# Mutating a nanobody against ribosomal silencing factor RsfS

Target, RsfS from Gammaproteobacteria: MKKDSGKLKKLIIKILDDLKIEEIVALDVKPLTSITDFMIIGTGRSSRHIQSAAEKLIDEARKQGYRHLTLESDKGLGWTLVDFNDAIVHLMLPEARQLYALEKLWGTEKK

Starting nanobody, numbered sequentially: EVQLVESGGGLVQPGGSLRLSCTASGMIAFFKSMGWYRQAPGNQRELAATIDYLGVTNYADSVKGRFTISRDKNTVYLQMNSLKPEDTAVYYCHLEKYARGGGTVDYWGQGTQVTVSS

Here is the predicted structure of the unmutated complex.
């Protein structure tokens, strides 16, 4: 059964926006890799906000028929990740987002 | 505190195949690259193959077309085909993990011996 990854991307962005995740960026990584279609990156206010947002995202996506594969969190890094297979969501504290700069790494340049 | 557990090394005839695996215990979801380096007696440790979080691979010229790196969650595999005596080395699993405060930290396995007898 074929899933529409563009539909998943739009749903995730809407849910994250409703959850007050800031500076949401979606990167189309299909030209770079086959592991996923989109990397979606957003900034949360706190570790609790990021964790709560990830959990609520998973619940809301499930209601629309999109099951996650994994949820990973590292409080020391200020970084939580949700893998939906066709999209991978990165929720980060502001300082983590600046330090690790995933958009520069995966947006337009291959290493 | 990530521990890397390697397996799959051994003795093989030229032209044979081996599959190395390396499983990271602990939290590795937030890494930059993972892969394999090798060291033959009397030589410096050199890159053999790496794979980043997105699955983008990098190979040493000496192994391109013969070795294939892949990743499944916390485990990275190195499929080694058409092995040559020159591939004889200790193969070390390597993890380049994002570190608190920026940058990365390197973790290394204890190494697994691959011997290709002529």
């Amino acid at each position: 059964m074929k899933k529409d990854s563009g539909k998943l991307k739009k749903l995730i962005i809407k849910i994250l926006d409703d959850l007050k995740i800031e500076e949401i960026v979606a990167l189309d990584v299909k030209p770079l890799t086959s592991i996923t279609d989109f990397m979606i990156i957003g900034t949360g206010r706190s570790s609790r906000h990021i964790q709560s947002a990830a959990e609520k995202l998973i619940d809301e996506a499930r209601k629309q028929g999109y099951r996650h594969l994994t949820l990973e969190s590292d409080k020391g890094l200020g970084w939580t990740l949700v893998d939906f297979n066709d999209a991978i969501v990165h929720l980060m504290l502001p300082e983590a987002r600046q330090l690790y700069a995933l958009e520069k790494l995966w947006g337009t340049e291959k290493k | 505190e990530v521990q890397l557990v390697e397996s799959g090394g051994g003795l093989v005839q030229p032209g044979g195949s081996l599959r190395l695996s390396c499983t990271a215990s602990g939290m590795i979801a937030f890494f930059k690259s993972m892969g394999w380096y090798r060291q033959a007696p009397g030589n410096q440790r050199e890159l053999a193959a790496t794979i980043d979080y997105l699955g983008v691979t990098n190979y040493a010229d000496s192994v391109k077309g013969r070795f294939t790196i892949s990743r499944d969650k916390n485990t990275v595999y190195l499929q080694m085909n058409s092995l040559k005596p020159e591939d004889t080395a200790v193969y070390y699993c390597h993890l380049e993990k994002y570190a608190r405060g920026g940058g990365t930290v390197d973790y290394w396995g204890q190494g697994t011996q691959v011997t290709v007898s002529s």

Every structure and binding outcome here was computed, and none was measured.

## Design 1: G55E+Y98L+G102W

The binder bearing G55E+Y98L+G102W was predicted to bind worse than the starting nanobody, which remained the current lead. Y98 in CDR3 had rested against target W79 and Y100, while both glycines only grazed the target. The mutant could not be placed reliably, so lost aromatic packing was just one possible cause.

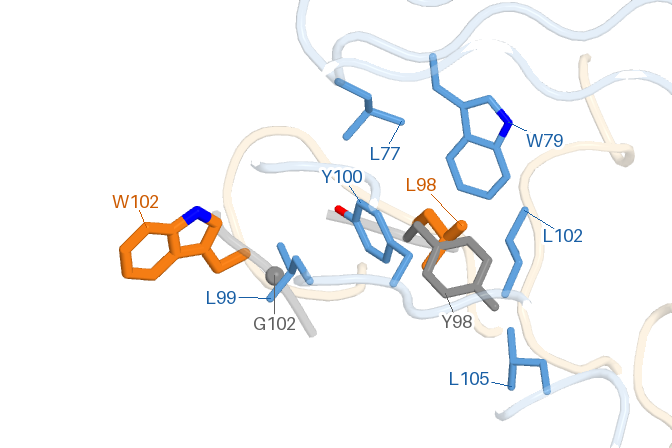
Y98L and G102W near target W79, L99 and Y100, with old side chains gray, new ones orange and target residues blue. The close-ups each come from a single predicted structure, whose polar contacts are dashed; the description keeps to bonds found in a majority of the models.

## Design 2: F30L+Y53F+Y98M

With F30L+Y53F+Y98M in place, the modelled binder held the target more loosely. F30 in CDR1 had nestled among target E72, S73, D74, L77, W79 and L81, and Y53 in CDR2 against target M39, I88 and W106. No dependable binding mode emerged, perhaps because the rings at binder positions 30 and 98 disappeared together.

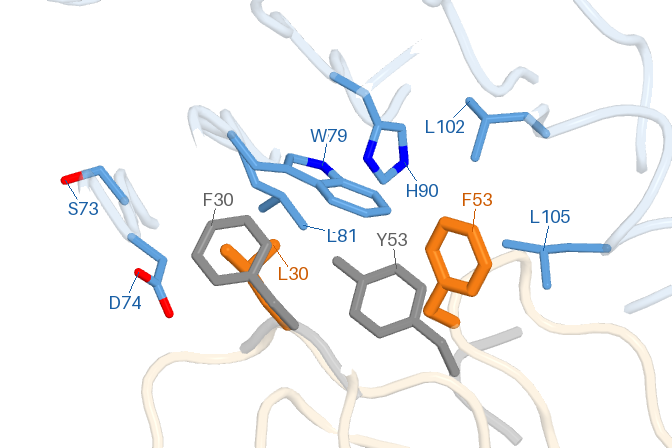
F30L and Y53F with target S73, D74, W79 and L81.

## Design 3: D52Y+Y53W+R100K

Introducing D52Y+Y53W+R100K left predicted binding essentially unchanged, and the lead stayed. Binder position 52 in CDR2 had no stable contact before or after. The larger W53 traded the tyrosine's partners for target L81 and H90. In CDR3, R100 had leaned on target G76, whereas lysine only brushed it and target L77 and Y100.

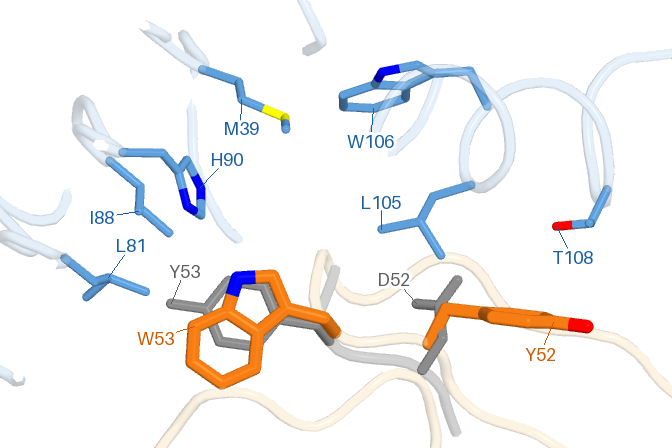
Y53W and D52Y with target M39, L81, H90 and W106.

## Design 4: K32W+G103S

Computed affinity following K32W+G103S turned out lower. Neither K32 in CDR1 nor G103 in CDR3 had made a lasting contact, and the mutant's placement was uncertain, so the contacts did not explain the loss.

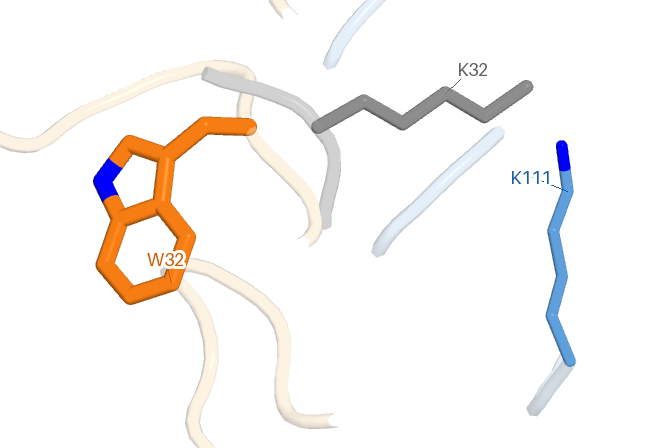
K32W near target K111, with the variant overlaid on the earlier design's pose.

## Design 5: F30V+L54T+A99Q

F30V+L54T+A99Q gave a predicted loss in affinity. L54 in CDR2 had sat against target T33, M39 and W106, with a backbone hydrogen bond to that threonine. A99 in CDR3 had formed a backbone hydrogen bond with target Y100. The mutant had no convincing pose. Shrinking two hydrophobic side chains could have cost packing, though A99Q may also have contributed.

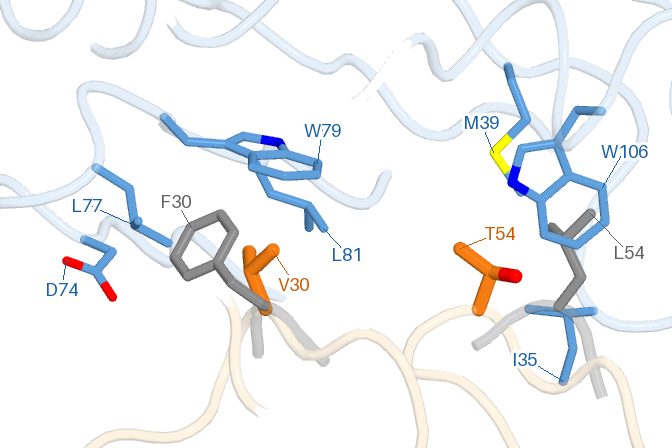
F30V and L54T with target M39, L77, W79 and W106.

## Design 6: L54A+Y98F+G102S

L54A+Y98F+G102S seemed not to matter for predicted binding and was not kept. A54 retained the backbone bond to target T33 and contact with target W106, but lost leucine's other packing. F98 still met target W79 and Y100 and added target L102, suggesting that the tyrosine hydroxyl was dispensable here. Binder S102 found no steady partner.

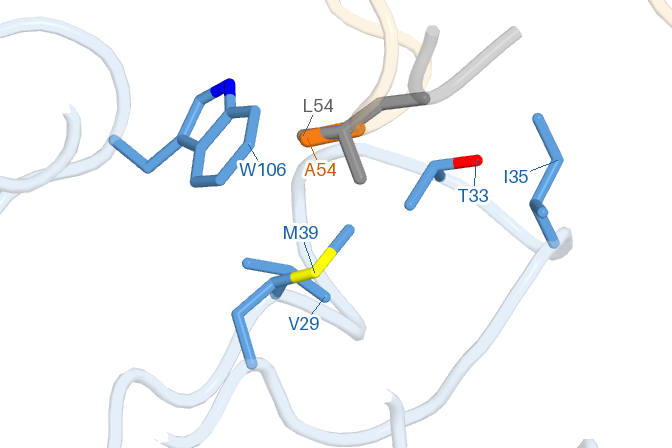
L54A with target T33, M39 and W106.

## Design 7: F30N+Y53G+G102I

The binder carrying F30N+Y53G+G102I was expected to stick less well than the current lead. It could not be positioned with confidence. Replacing two rings with a polar amide and a glycine plausibly left hydrophobic target surface uncovered, and the isoleucine's own effect could not be separated out.

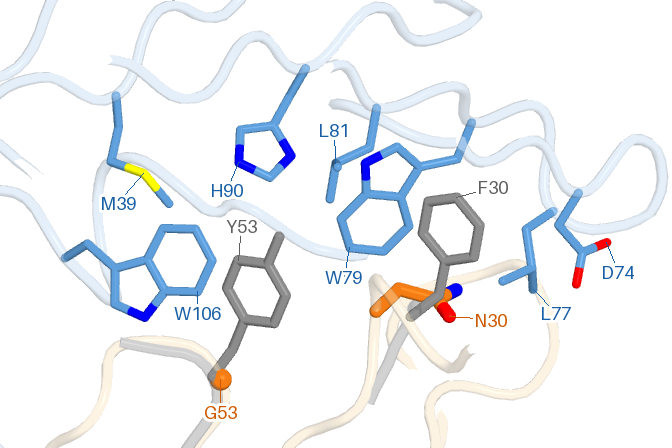
F30N and Y53G near target M39, W79 and W106, with the variant overlaid on the earlier design's pose.

## Design 8: V56I+R100G

Once V56I+R100G was made, the binder was predicted to bind as before, so the lead did not change. The longer I56 in CDR2 turned a glancing contact with target L32 into fuller packing. G100 lost the arginine's hold on target G76 and only skimmed target L77 and Y100. These effects may have cancelled, or both may have been minor.

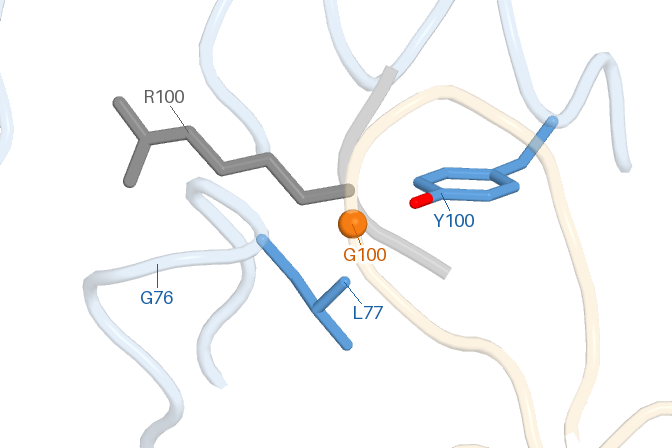
R100G with target G76, L77 and Y100.

## Design 9: G102V

When G102V was introduced, predicted binding improved, and this became the current lead. Glycine had grazed target L99 and Y100, and valine merely grazed the former. The gains lay elsewhere: binder K32 met target L105, binder D52 hydrogen-bonded to target W106, and binder L54 reached target V29, although binder Y53 left target M39. Valine restricts the backbone more than glycine, so it may have steadied CDR3 and adjusted how the nanobody sat.

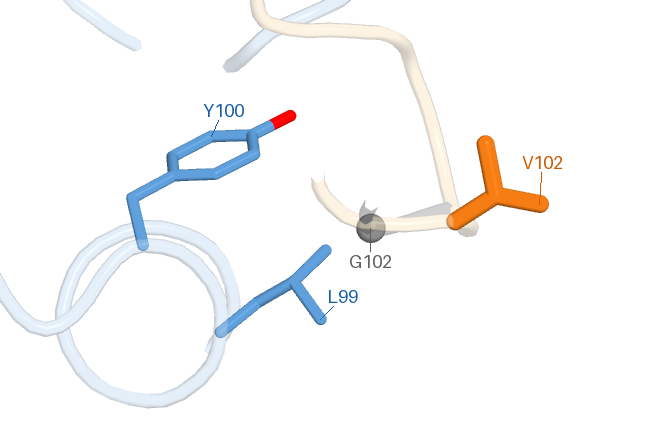
G102V with target L99 and Y100.

## Design 10: F30Y+Y98A

Predicted affinity after F30Y+Y98A came out far lower than for the G102V lead. No reliable complex emerged. Alanine removed the ring that had lain against target W79 and Y100, and the added hydroxyl may have fitted poorly in the close surroundings of binder F30.

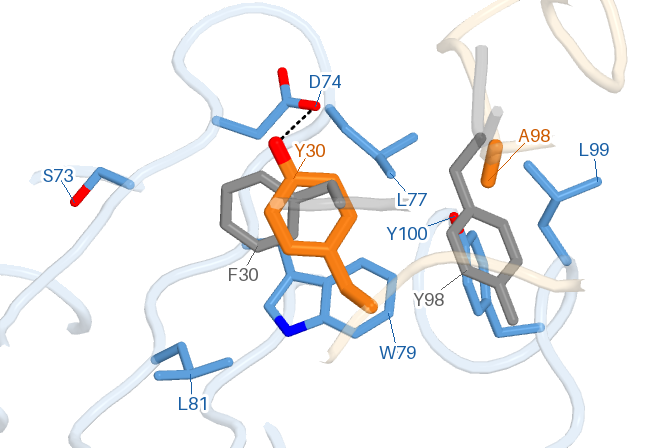
F30Y and Y98A with target D74, L77, W79 and Y100.

## Design 11: Y53L+G103D

Y53L+G103D produced a computed gain in affinity, and both mutations joined G102V in the current lead. L53 kept the tyrosine's contact with target W106 and added target W79, while D103 brushed target L99 and Y100 just as glycine had. Leucine packing against both tryptophans was a plausible explanation, but neither mutation was tested alone.

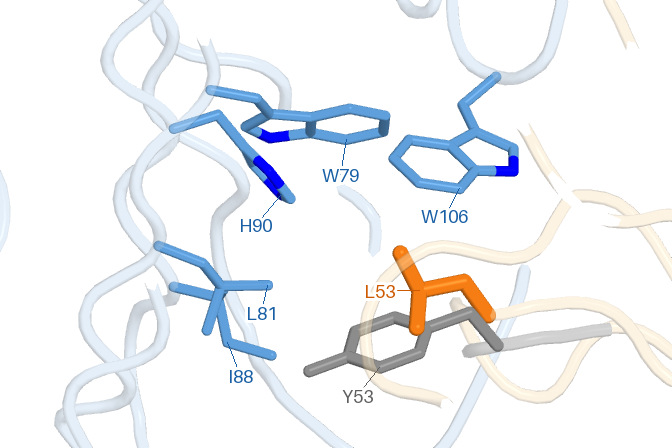
Y53L with target W79, L81 and W106.

## Design 12: D52Q+Y98M+G101D

D52Q+Y98M+G101D seemed to hurt predicted binding badly. Binder D52 had supplied the hydrogen bond to target W106, and G101 in CDR3 had lightly touched target L99 and Y100. With no trustworthy pose, a disturbed bond, a less flexible loop and the missing ring of binder Y98 all remained possible causes.

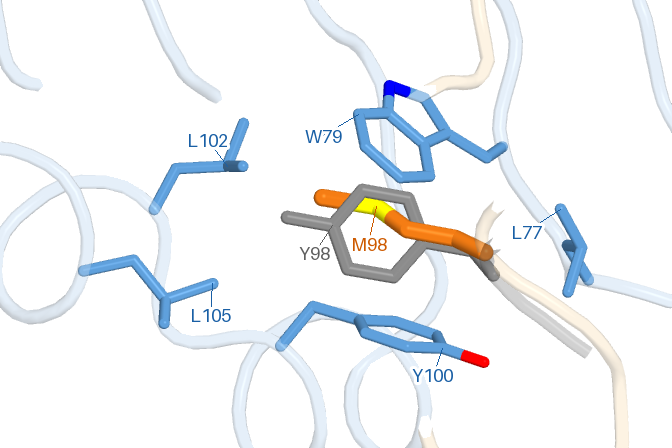
Y98M with target W79, Y100 and L102.

## Design 13: Y98V

The binder bearing Y98V was predicted to stick far worse than the current lead. This mutation alone left the binding mode unresolved. A short, branched valine presumably could not replace the broad ring against target W79 and Y100, which fitted the earlier losses involving leucine, methionine and alanine there.

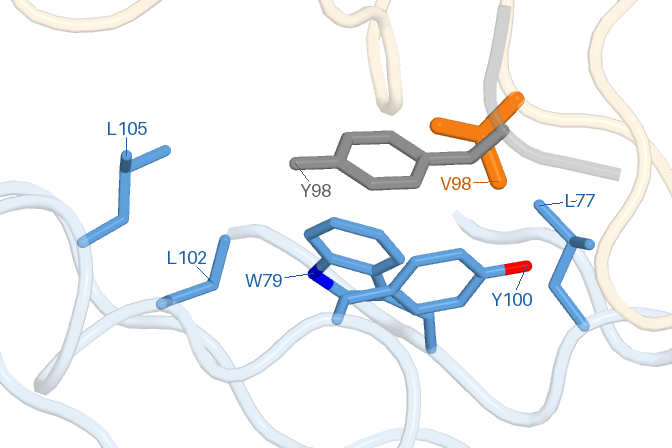
Y98V with target L77, W79 and Y100.

## Design 14: F30L+Y98F+V102G

With F30L+Y98F+V102G installed, the modelled binder held on much more loosely. Its new contacts could not be established. Y98F had been tolerated in design 6, so suspicion fell more on losing the ring of binder F30 and undoing G102V.

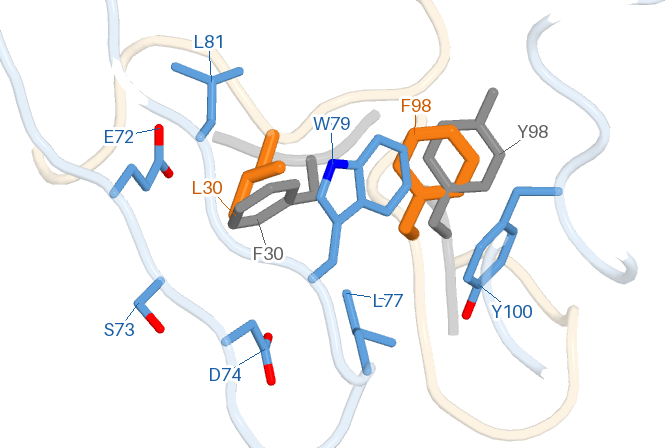
F30L and Y98F with target E72, L77, W79 and Y100.

## Design 15: L53Y+V56T+V102G

Putting L53Y+V56T+V102G into the current lead greatly weakened predicted binding. It reversed two retained mutations and put a polar threonine where binder V56 had come to rest on target L32. Any of these could have contributed, and there was no credible pose to tell them apart.

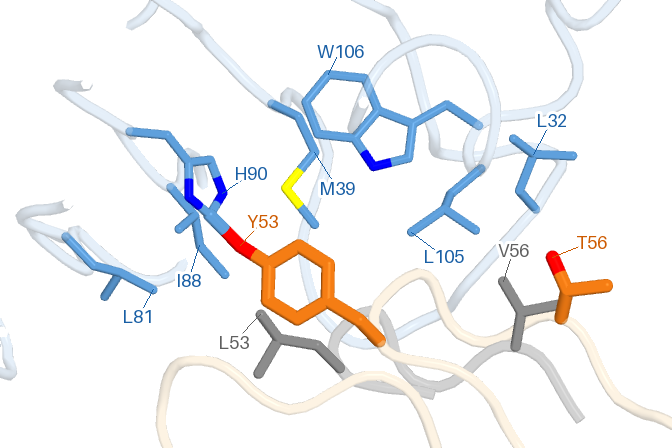
L53Y and V56T with target L32, M39 and W106.

## Design 16: V102Y

Modelled affinity following V102Y was lower. Tyrosine lay against target A96 and L99, whereas valine had only skimmed target L99 and Y100. The added contact did not explain the loss, but the result fitted the idea that valine acted through loop shape.

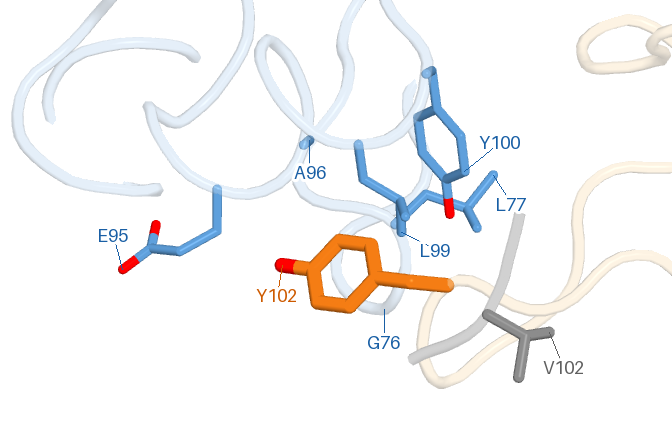
V102Y with target A96, L99 and Y100.

## Design 17: I28G+D52E+L53D

I28G+D52E+L53D yielded a predicted gain in affinity and became the current lead. E52 exchanged aspartate's hydrogen bond to target W106 for packing against it, and formed a salt bridge with target K110. D53 gave up leucine's contacts, and position 28 in CDR1 had no steady partner either way. Binder V56 switched from target L32 to target W106, and binder L54 left target V29. Glutamate's longer reach toward the lysine may have helped, though no design isolated it.

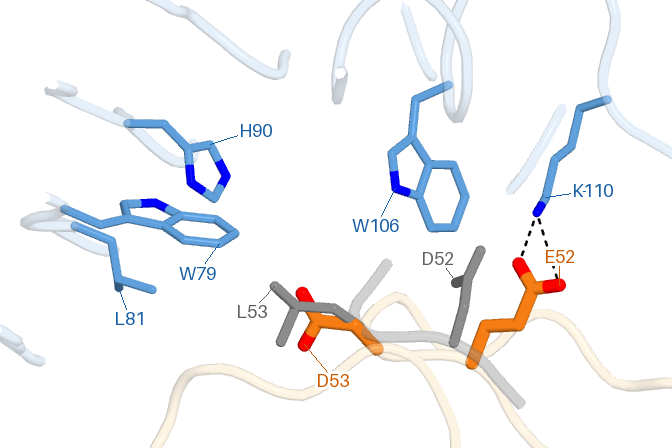
D52E and L53D with target W79, W106 and K110.

## Design 18: G55V+A99M+D103Y

G55V+A99M+D103Y appeared to damage predicted binding severely and was dropped. V55 in CDR2 took over the backbone bond to target T33 from binder L54 and met target T36, M39 and I88. Binder L54 left that threonine and reached target L81, binder D53 hydrogen-bonded to target W106, and Y103 leaned on target Y100. However, M99 lost the backbone bond to target Y100, and binder K32 lost target L105. The new contacts apparently did not repay the disruption.

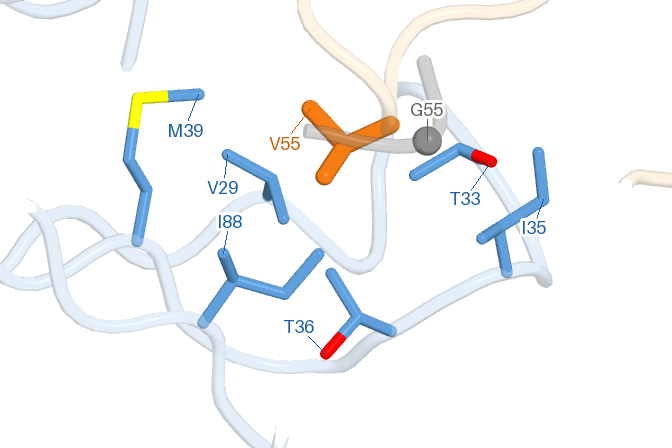
G55V near target T33, T36, M39 and I88, with the old binder overlaid on the new pose.

## The final design and what the predictions favored

Design 17 was the best overall, carrying I28G+D52E+Y53D+G102V+G103D relative to the start. It was predicted to bind far better than the starting nanobody, with moderate confidence in its interface.

Final sequence: EVQLVESGGGLVQPGGSLRLSCTASGMGAFFKSMGWYRQAPGNQRELAATIEDLGVTNYADSVKGRFTISRDKNTVYLQMNSLKPEDTAVYYCHLEKYARGVDTVDYWGQGTQVTVSS

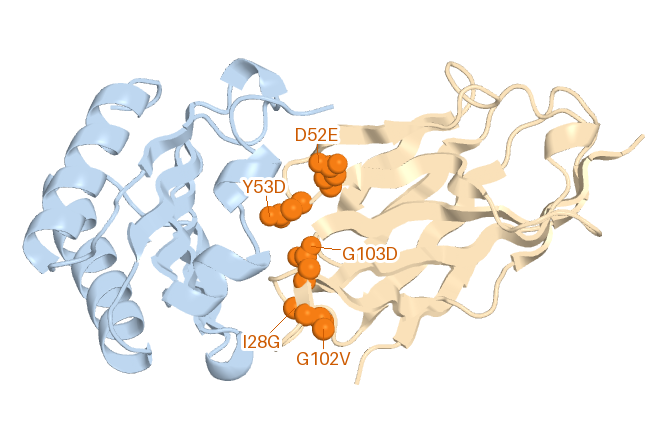
The whole final complex, with the target pale blue, the binder pale orange and side chains that differ from the start as orange spheres.

The predictions favored two aromatic anchors on the binder. F30 sat among target E72 to D74, L77, W79 and L81, and Y98 lay against target W79 and Y100. Every replacement of F30 fared worse, though always alongside other mutations. Position 98 appeared to need a ring, with phenylalanine tolerated in one combination.

Around those anchors, the favored designs kept backbone hydrogen bonds from binder L54 to target T33 and from binder A99 to target Y100. In the final model, binder E52, L54 and V56 gathered around target W106, the glutamate paired with target K110, and binder A29 and K32 met target E72 and L105, respectively. Binder position 53 did not require a ring, and position 102 did better with valine than with glycine or tyrosine.

The predictions argued against removing either anchor ring, or enlarging binder positions 55, 99 and 103 together, even where the extra bulk made new contacts.